Q: The target is an HTH arsR-type domain-containing protein from Haloferacaceae.

Its sequence is: MQTGLSRTPSDTSPPETLAPLVLDALADRTSRRMLTTLRESRDPMTAQELSAVCDVPLSTTYRKLERLTDARLVEETLQLRAAGTHTNQYRAKVESVTLQLDGDEAVELTALGGD

The starting nanobody, numbered sequentially along its chain, is: DVQLVESGGGLVQPGGSLRLSCAASGFTFSNYNMGWFRQAPGKEREFIGSITAPFRIYFYAVSEKGRFTISRDNSKNTLYLQMNSLRPEDTAVYYCAAGSSDDLTQFDYWGQGTLVTVSS

A: All the structures here, and every verdict on whether a substitution helps, harms or maintains binding, come from computation rather than measurement.

Q: What happens with R56V, in the binder's CDR2?

A: R56 forms salt bridges with target E95 and D115, and a backbone hydrogen bond with target V97. The variant ranks far better than the start and becomes the incumbent, the design that later variants build on and are compared with. Valine keeps the backbone bond and rests against target S96, while binder F55 trades contact with S96 for target L26. This stretch of CDR2 pairs with a target strand, so valine's preference for strand geometry may be worth more than the salt bridges.

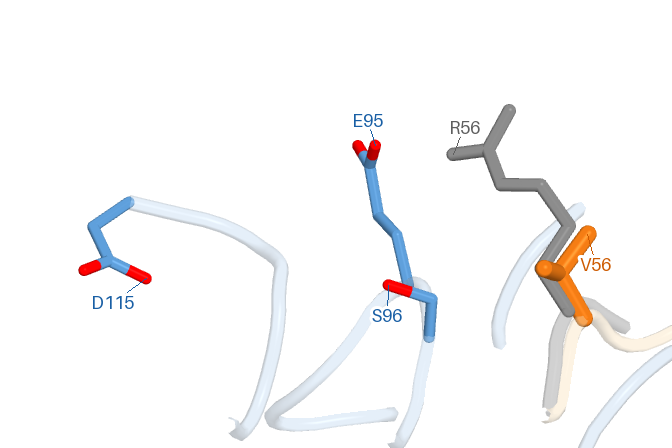
R56V beside target E95, S96 and D115, with the old side chain gray, the new one orange and target residues blue. These views use one predicted model apiece and draw its polar contacts as dashes; the description keeps to bonds found in a majority of the models.

Q: How about L104Y, in CDR3?

A: L104 lies against R32, on a target helix. Tyrosine ranks worse. It keeps that contact and adds a hydrogen bond to R32, and binder F55 regains target S96, so the contacts do not explain the drop.

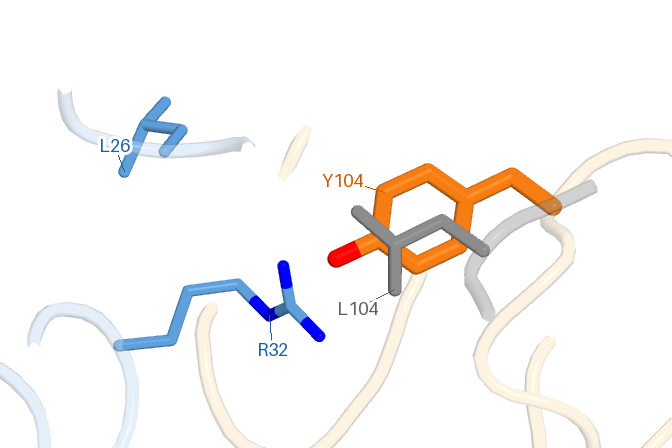
L104Y with target L26 and R32.

Q: Back in CDR2, what does Y58I do?

A: Y58 makes backbone hydrogen bonds with target V97 and L99 and leans on T98 between them. The variant ranks worse, although isoleucine retains these contacts. Perhaps a flat ring covers the face of the paired strands better than a compact, branched side chain.

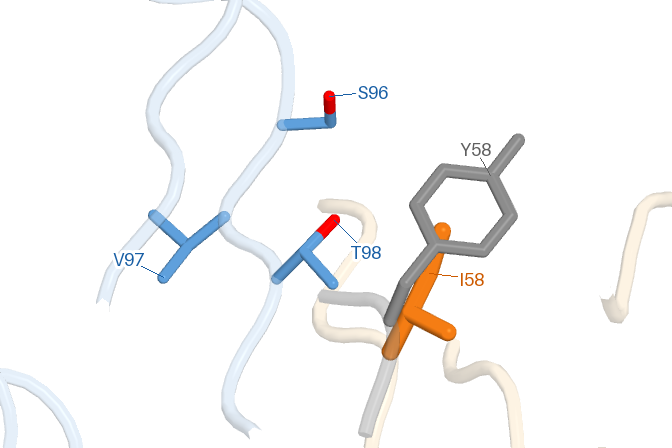
Y58I near target S96, V97 and T98.

Q: And I57F, next door?

A: Binder I57 nestles against two hydrophobic target residues, L26 and V97. With phenylalanine the design ranks far worse. No reliable bound arrangement is predicted, so there are no new contacts to read, but the ring may be too bulky for the space between helix and strand.

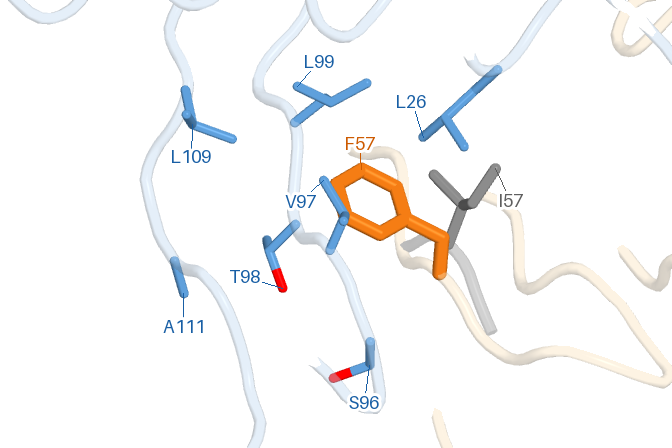
I57F overlaid on the incumbent's pose, among target residues including L26, V97 and L99.

Q: How does Y58L compare with the incumbent?

A: This replaces the tyrosine lying over target T98, and it ranks worse. Leucine preserves the backbone bonds and the T98 contact, and binder F55 picks up target S96. As with isoleucine, being hydrophobic seems insufficient to stand in for the ring.

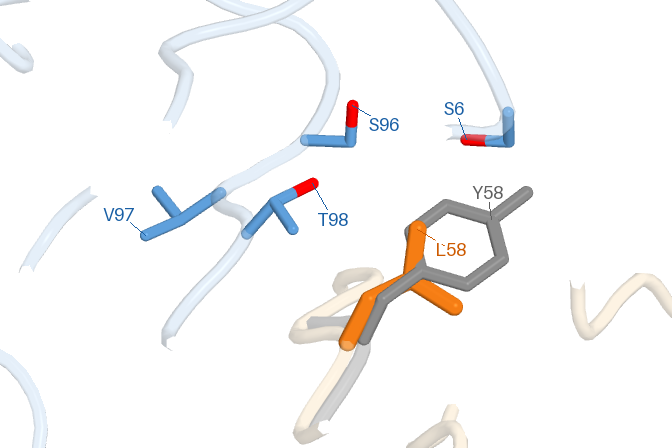
Y58L with target S6, S96, V97 and T98.

Q: What about F55N, also in CDR2?

A: F55 touches target L26 and L35 on the helical side, along with V94, E95 and V97. Asparagine ranks far worse, and the binder's placement becomes uncertain. A small polar amide probably cannot fill this largely hydrophobic pocket.

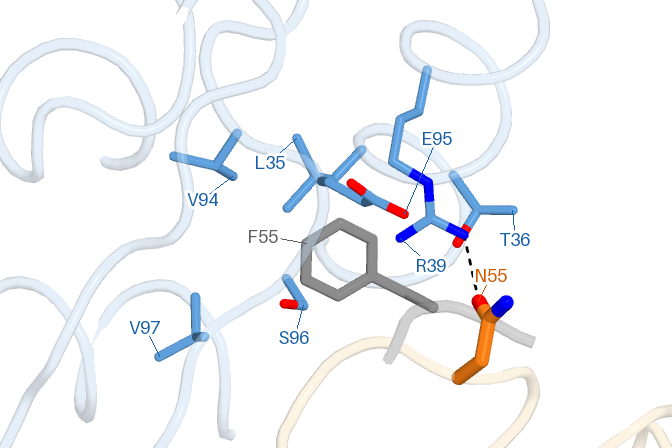
F55N amid target residues including L35, R39, V94 and V97.

Q: And serine there, F55S?

A: The substitution removes the same ring from between target L35 and V97. It too ranks far worse, with no dependable model of the complex. Serine is smaller still and would presumably leave the pocket mostly empty.

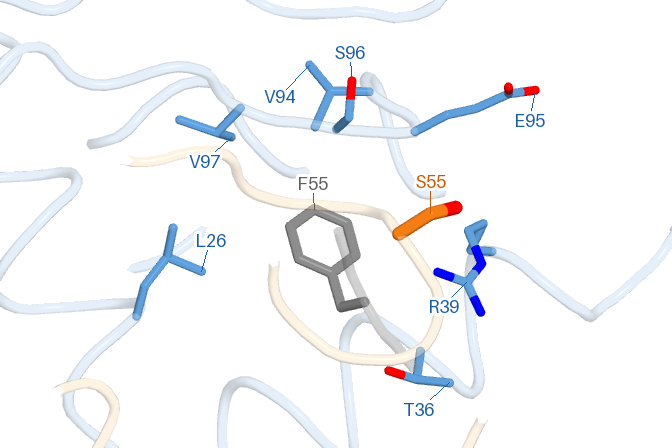
F55S superimposed on the incumbent's pose, near target residues including L26, V94 and V97.

Q: What does a positive charge do in Y58R?

A: The tyrosine it replaces sits on target T98, within the strand pairing. The result ranks worse. Arginine holds the backbone bonds and the T98 contact and adds a hydrogen bond to target S96, which binder F55 now touches as well. Those additions apparently do not repay the loss of the ring.

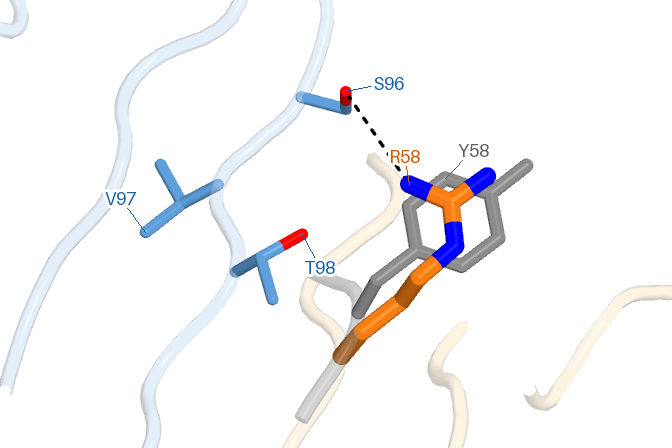
Y58R alongside target S96, V97 and T98.

Q: And a negative charge, Y58D?

A: Again the starting point is tyrosine against target T98, bonded through its backbone to V97 and L99. This variant ranks far worse and cannot be placed on the target with confidence. Aspartate offers little packing surface and tends to suit strands poorly, which could unsettle the pairing itself.

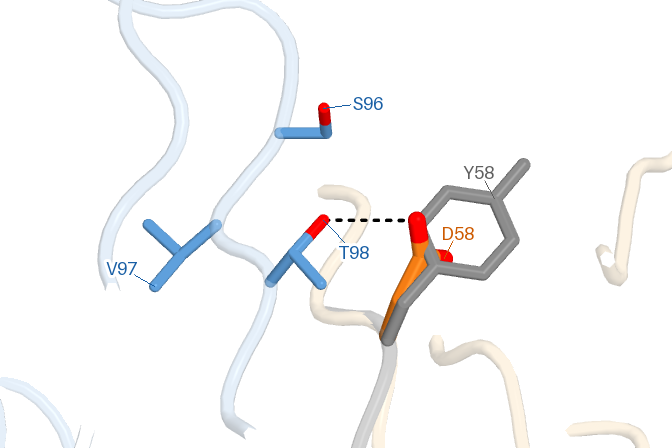
Y58D shown with target S96, V97 and T98.

Q: How does F55W fare?

A: Phenylalanine occupies the pocket lined by target L26, L35, V94 and V97. Tryptophan ranks far worse, leaving no trustworthy binding geometry. Taken with asparagine and serine, this suggests that the pocket selects for size and shape as well as hydrophobicity.

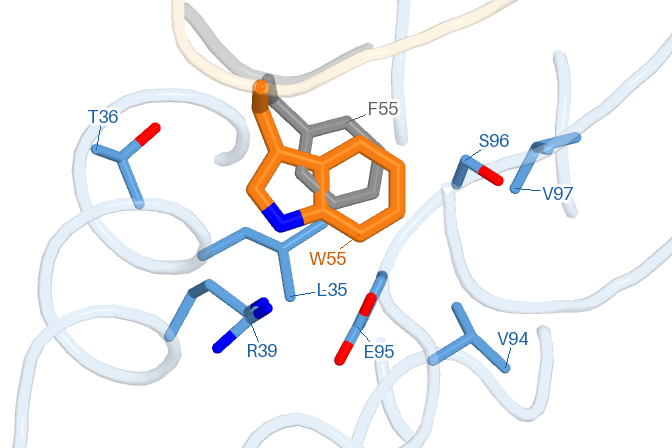
F55W among target residues including L35, R39, V94 and V97.

Q: Returning to CDR3, what about L104T?

A: Leucine's partner here is target R32. The threonine variant ranks worse. It only grazes R32, probably because it is too short to lie along the arginine's hydrocarbon stem.

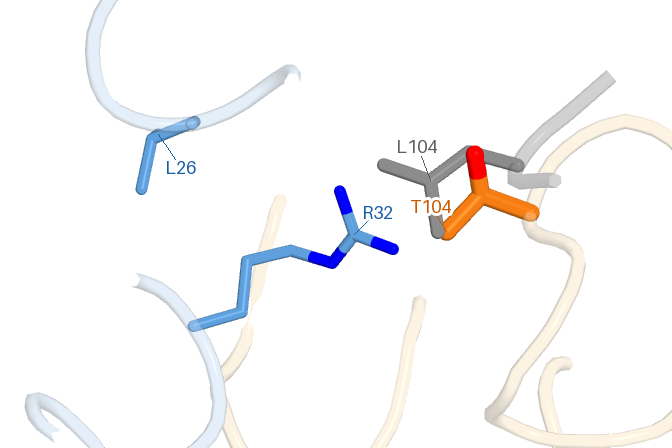
L104T beside target L26 and R32.

Q: What is the effect of P54G, in CDR2?

A: P54 makes only glancing contact with target T36. Glycine ranks better, so P54G joins R56V in the incumbent. It hardly reaches T36 either, but the neighboring binder F55 gains contact with target S96. The benefit may be indirect, with a more flexible backbone letting the loop settle around F55.

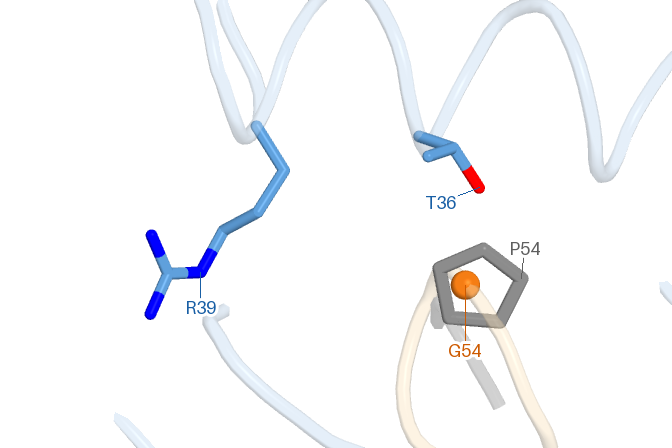
P54G near target T36 and R39.

Q: And T105F, in CDR3?

A: T105 has no consistent contact with the target. The variant ranks better, and T105F is carried forward too. The new ring meets target L23 and L101, plausibly covering a hydrophobic patch that threonine leaves unused. Nearby, binder F55, F59 and V62 gain target R39, L23 and V107 respectively, while binder F47, I57 and Y58 lose target L101, L99 and S96. That wider adjustment may also contribute.

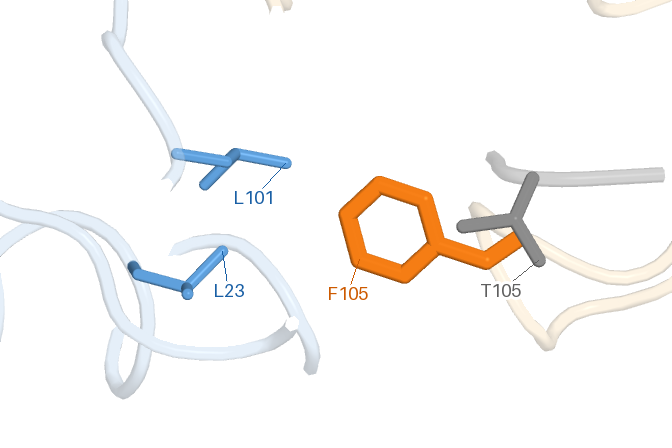
T105F with target L23 and L101.

Q: On that background, what does L104E do?

A: It puts an acid in place of the leucine resting on target R32. The design ranks far worse. Despite their opposite charges, glutamate scarcely contacts R32 and forms no salt bridge with it, and the surrounding contact shifts seen with T105F are reversed. Nonpolar packing seems to matter more here than a matching charge.

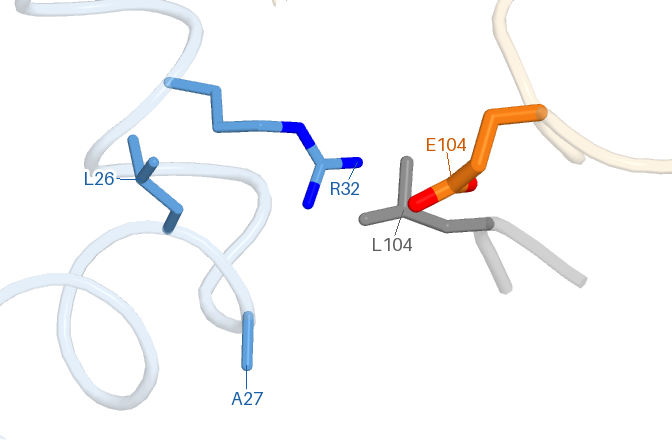
L104E near target L26, A27 and R32.

Q: What about Y58M?

A: In the incumbent, Y58 still covers target T98 and pairs with V97 and L99. Methionine ranks far worse, yet keeps those contacts. Elsewhere, binder K65 loses its salt bridge to target E108, and binder F59 and V62 lose target L23 and V107. In exchange, binder Y60 and A61 gain backbone hydrogen bonds to target Q100, and binder F47 touches target L101. The rigid tyrosine ring may help seat the strand in a way that a flexible chain does not.

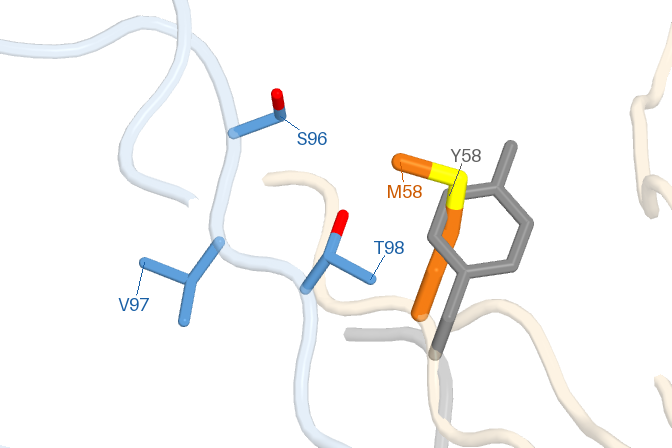
Y58M beside target S96, V97 and T98.

Q: How does L104K turn out?

A: Here lysine replaces the leucine against target R32, and the variant ranks far worse. Two positive charges now sit close together. Among other shifts, binder F59 and V62 lose target L23 and V107, and the salt bridge from binder K65 to target E108 disappears. Repulsion probably contributes, but since glutamate also fares badly, the shared problem may be putting a charge where leucine packs.

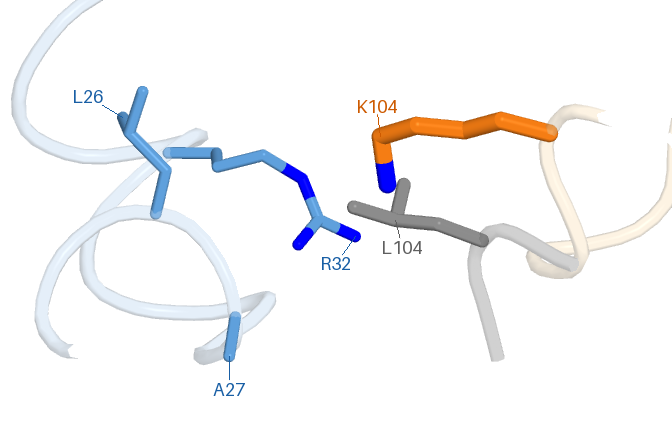
L104K with target L26, A27 and R32.

Q: What happens with F59T, in CDR2?

A: F59 spans target L23, L99 and L101. Threonine ranks worse. It reaches only L101, and binder F105 also loses target L23, alongside other rearrangements. The two phenylalanines likely support each other in a hydrophobic cluster that threonine is too small to maintain.

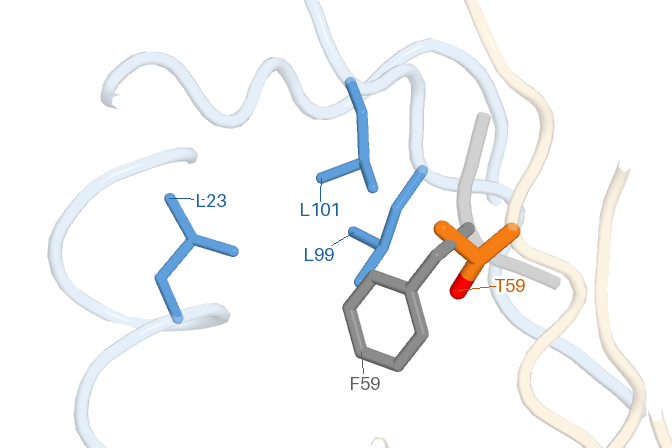
F59T against target L23, L99 and L101.

Q: And V56T?

A: Binder V56 touches target S96 and bonds through its backbone to V97. The variant ranks about the same, so the incumbent keeps valine. Threonine makes the same contacts, which suggests that a small, beta-branched shape counts for more here than polarity.

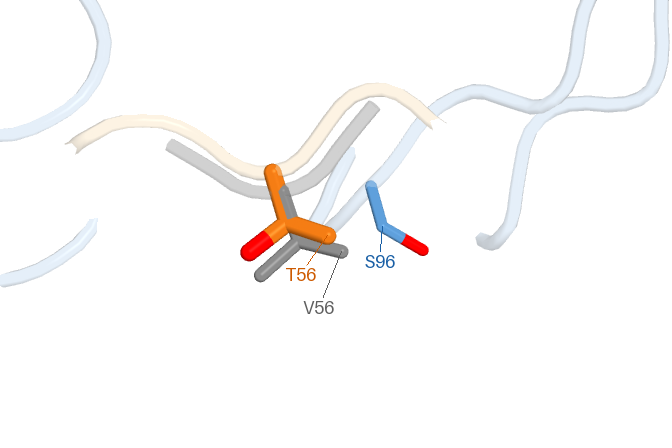
V56T next to target S96.

Q: Which design ranks best overall?

A: It is R56V/P54G/T105F, which ranks far better than the start and has a confidently predicted interface.

Its sequence is: DVQLVESGGGLVQPGGSLRLSCAASGFTFSNYNMGWFRQAPGKEREFIGSITAGFVIYFYAVSEKGRFTISRDNSKNTLYLQMNSLRPEDTAVYYCAAGSSDDLFQFDYWGQGTLVTVSS

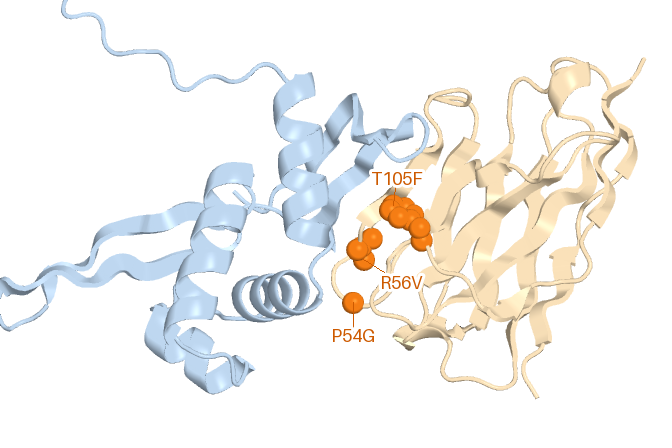
The whole final complex, with the target pale blue, the binder pale orange and the side chains that differ from the start as orange spheres.

Q: What does this target want from a binder?

A: The predictions favor a binder that pairs with the target strand from V97 to L101, through the backbones of binder V56, Y58, Y60 and V62. Along that stretch they prefer a small, beta-branched residue at 56, either valine or threonine, and tyrosine at 58 over every alternative tried.

They also favor well-fitted hydrophobic side chains between that strand and the target's helices. Binder F55 fills the pocket by target L35, V94 and V97, with glycine preferred to proline just before it. Binder I57 meets target L26, and binder F59 and F105 share target L23 and L101. Around this core, binder L104 lies on target R32, while binder D102 and K65 form salt bridges with target R29 and E108, though no variant tests those bridges directly.

What the predictions disfavor is a small polar residue or a larger ring at binder position 55, arginine at 56, phenylalanine at 57, loss of the ring at 58 or 59, and above all at 104, a charge of either sign. Shape and nonpolar fit appear to be better guides on this surface than an added hydrogen bond or an opposite charge.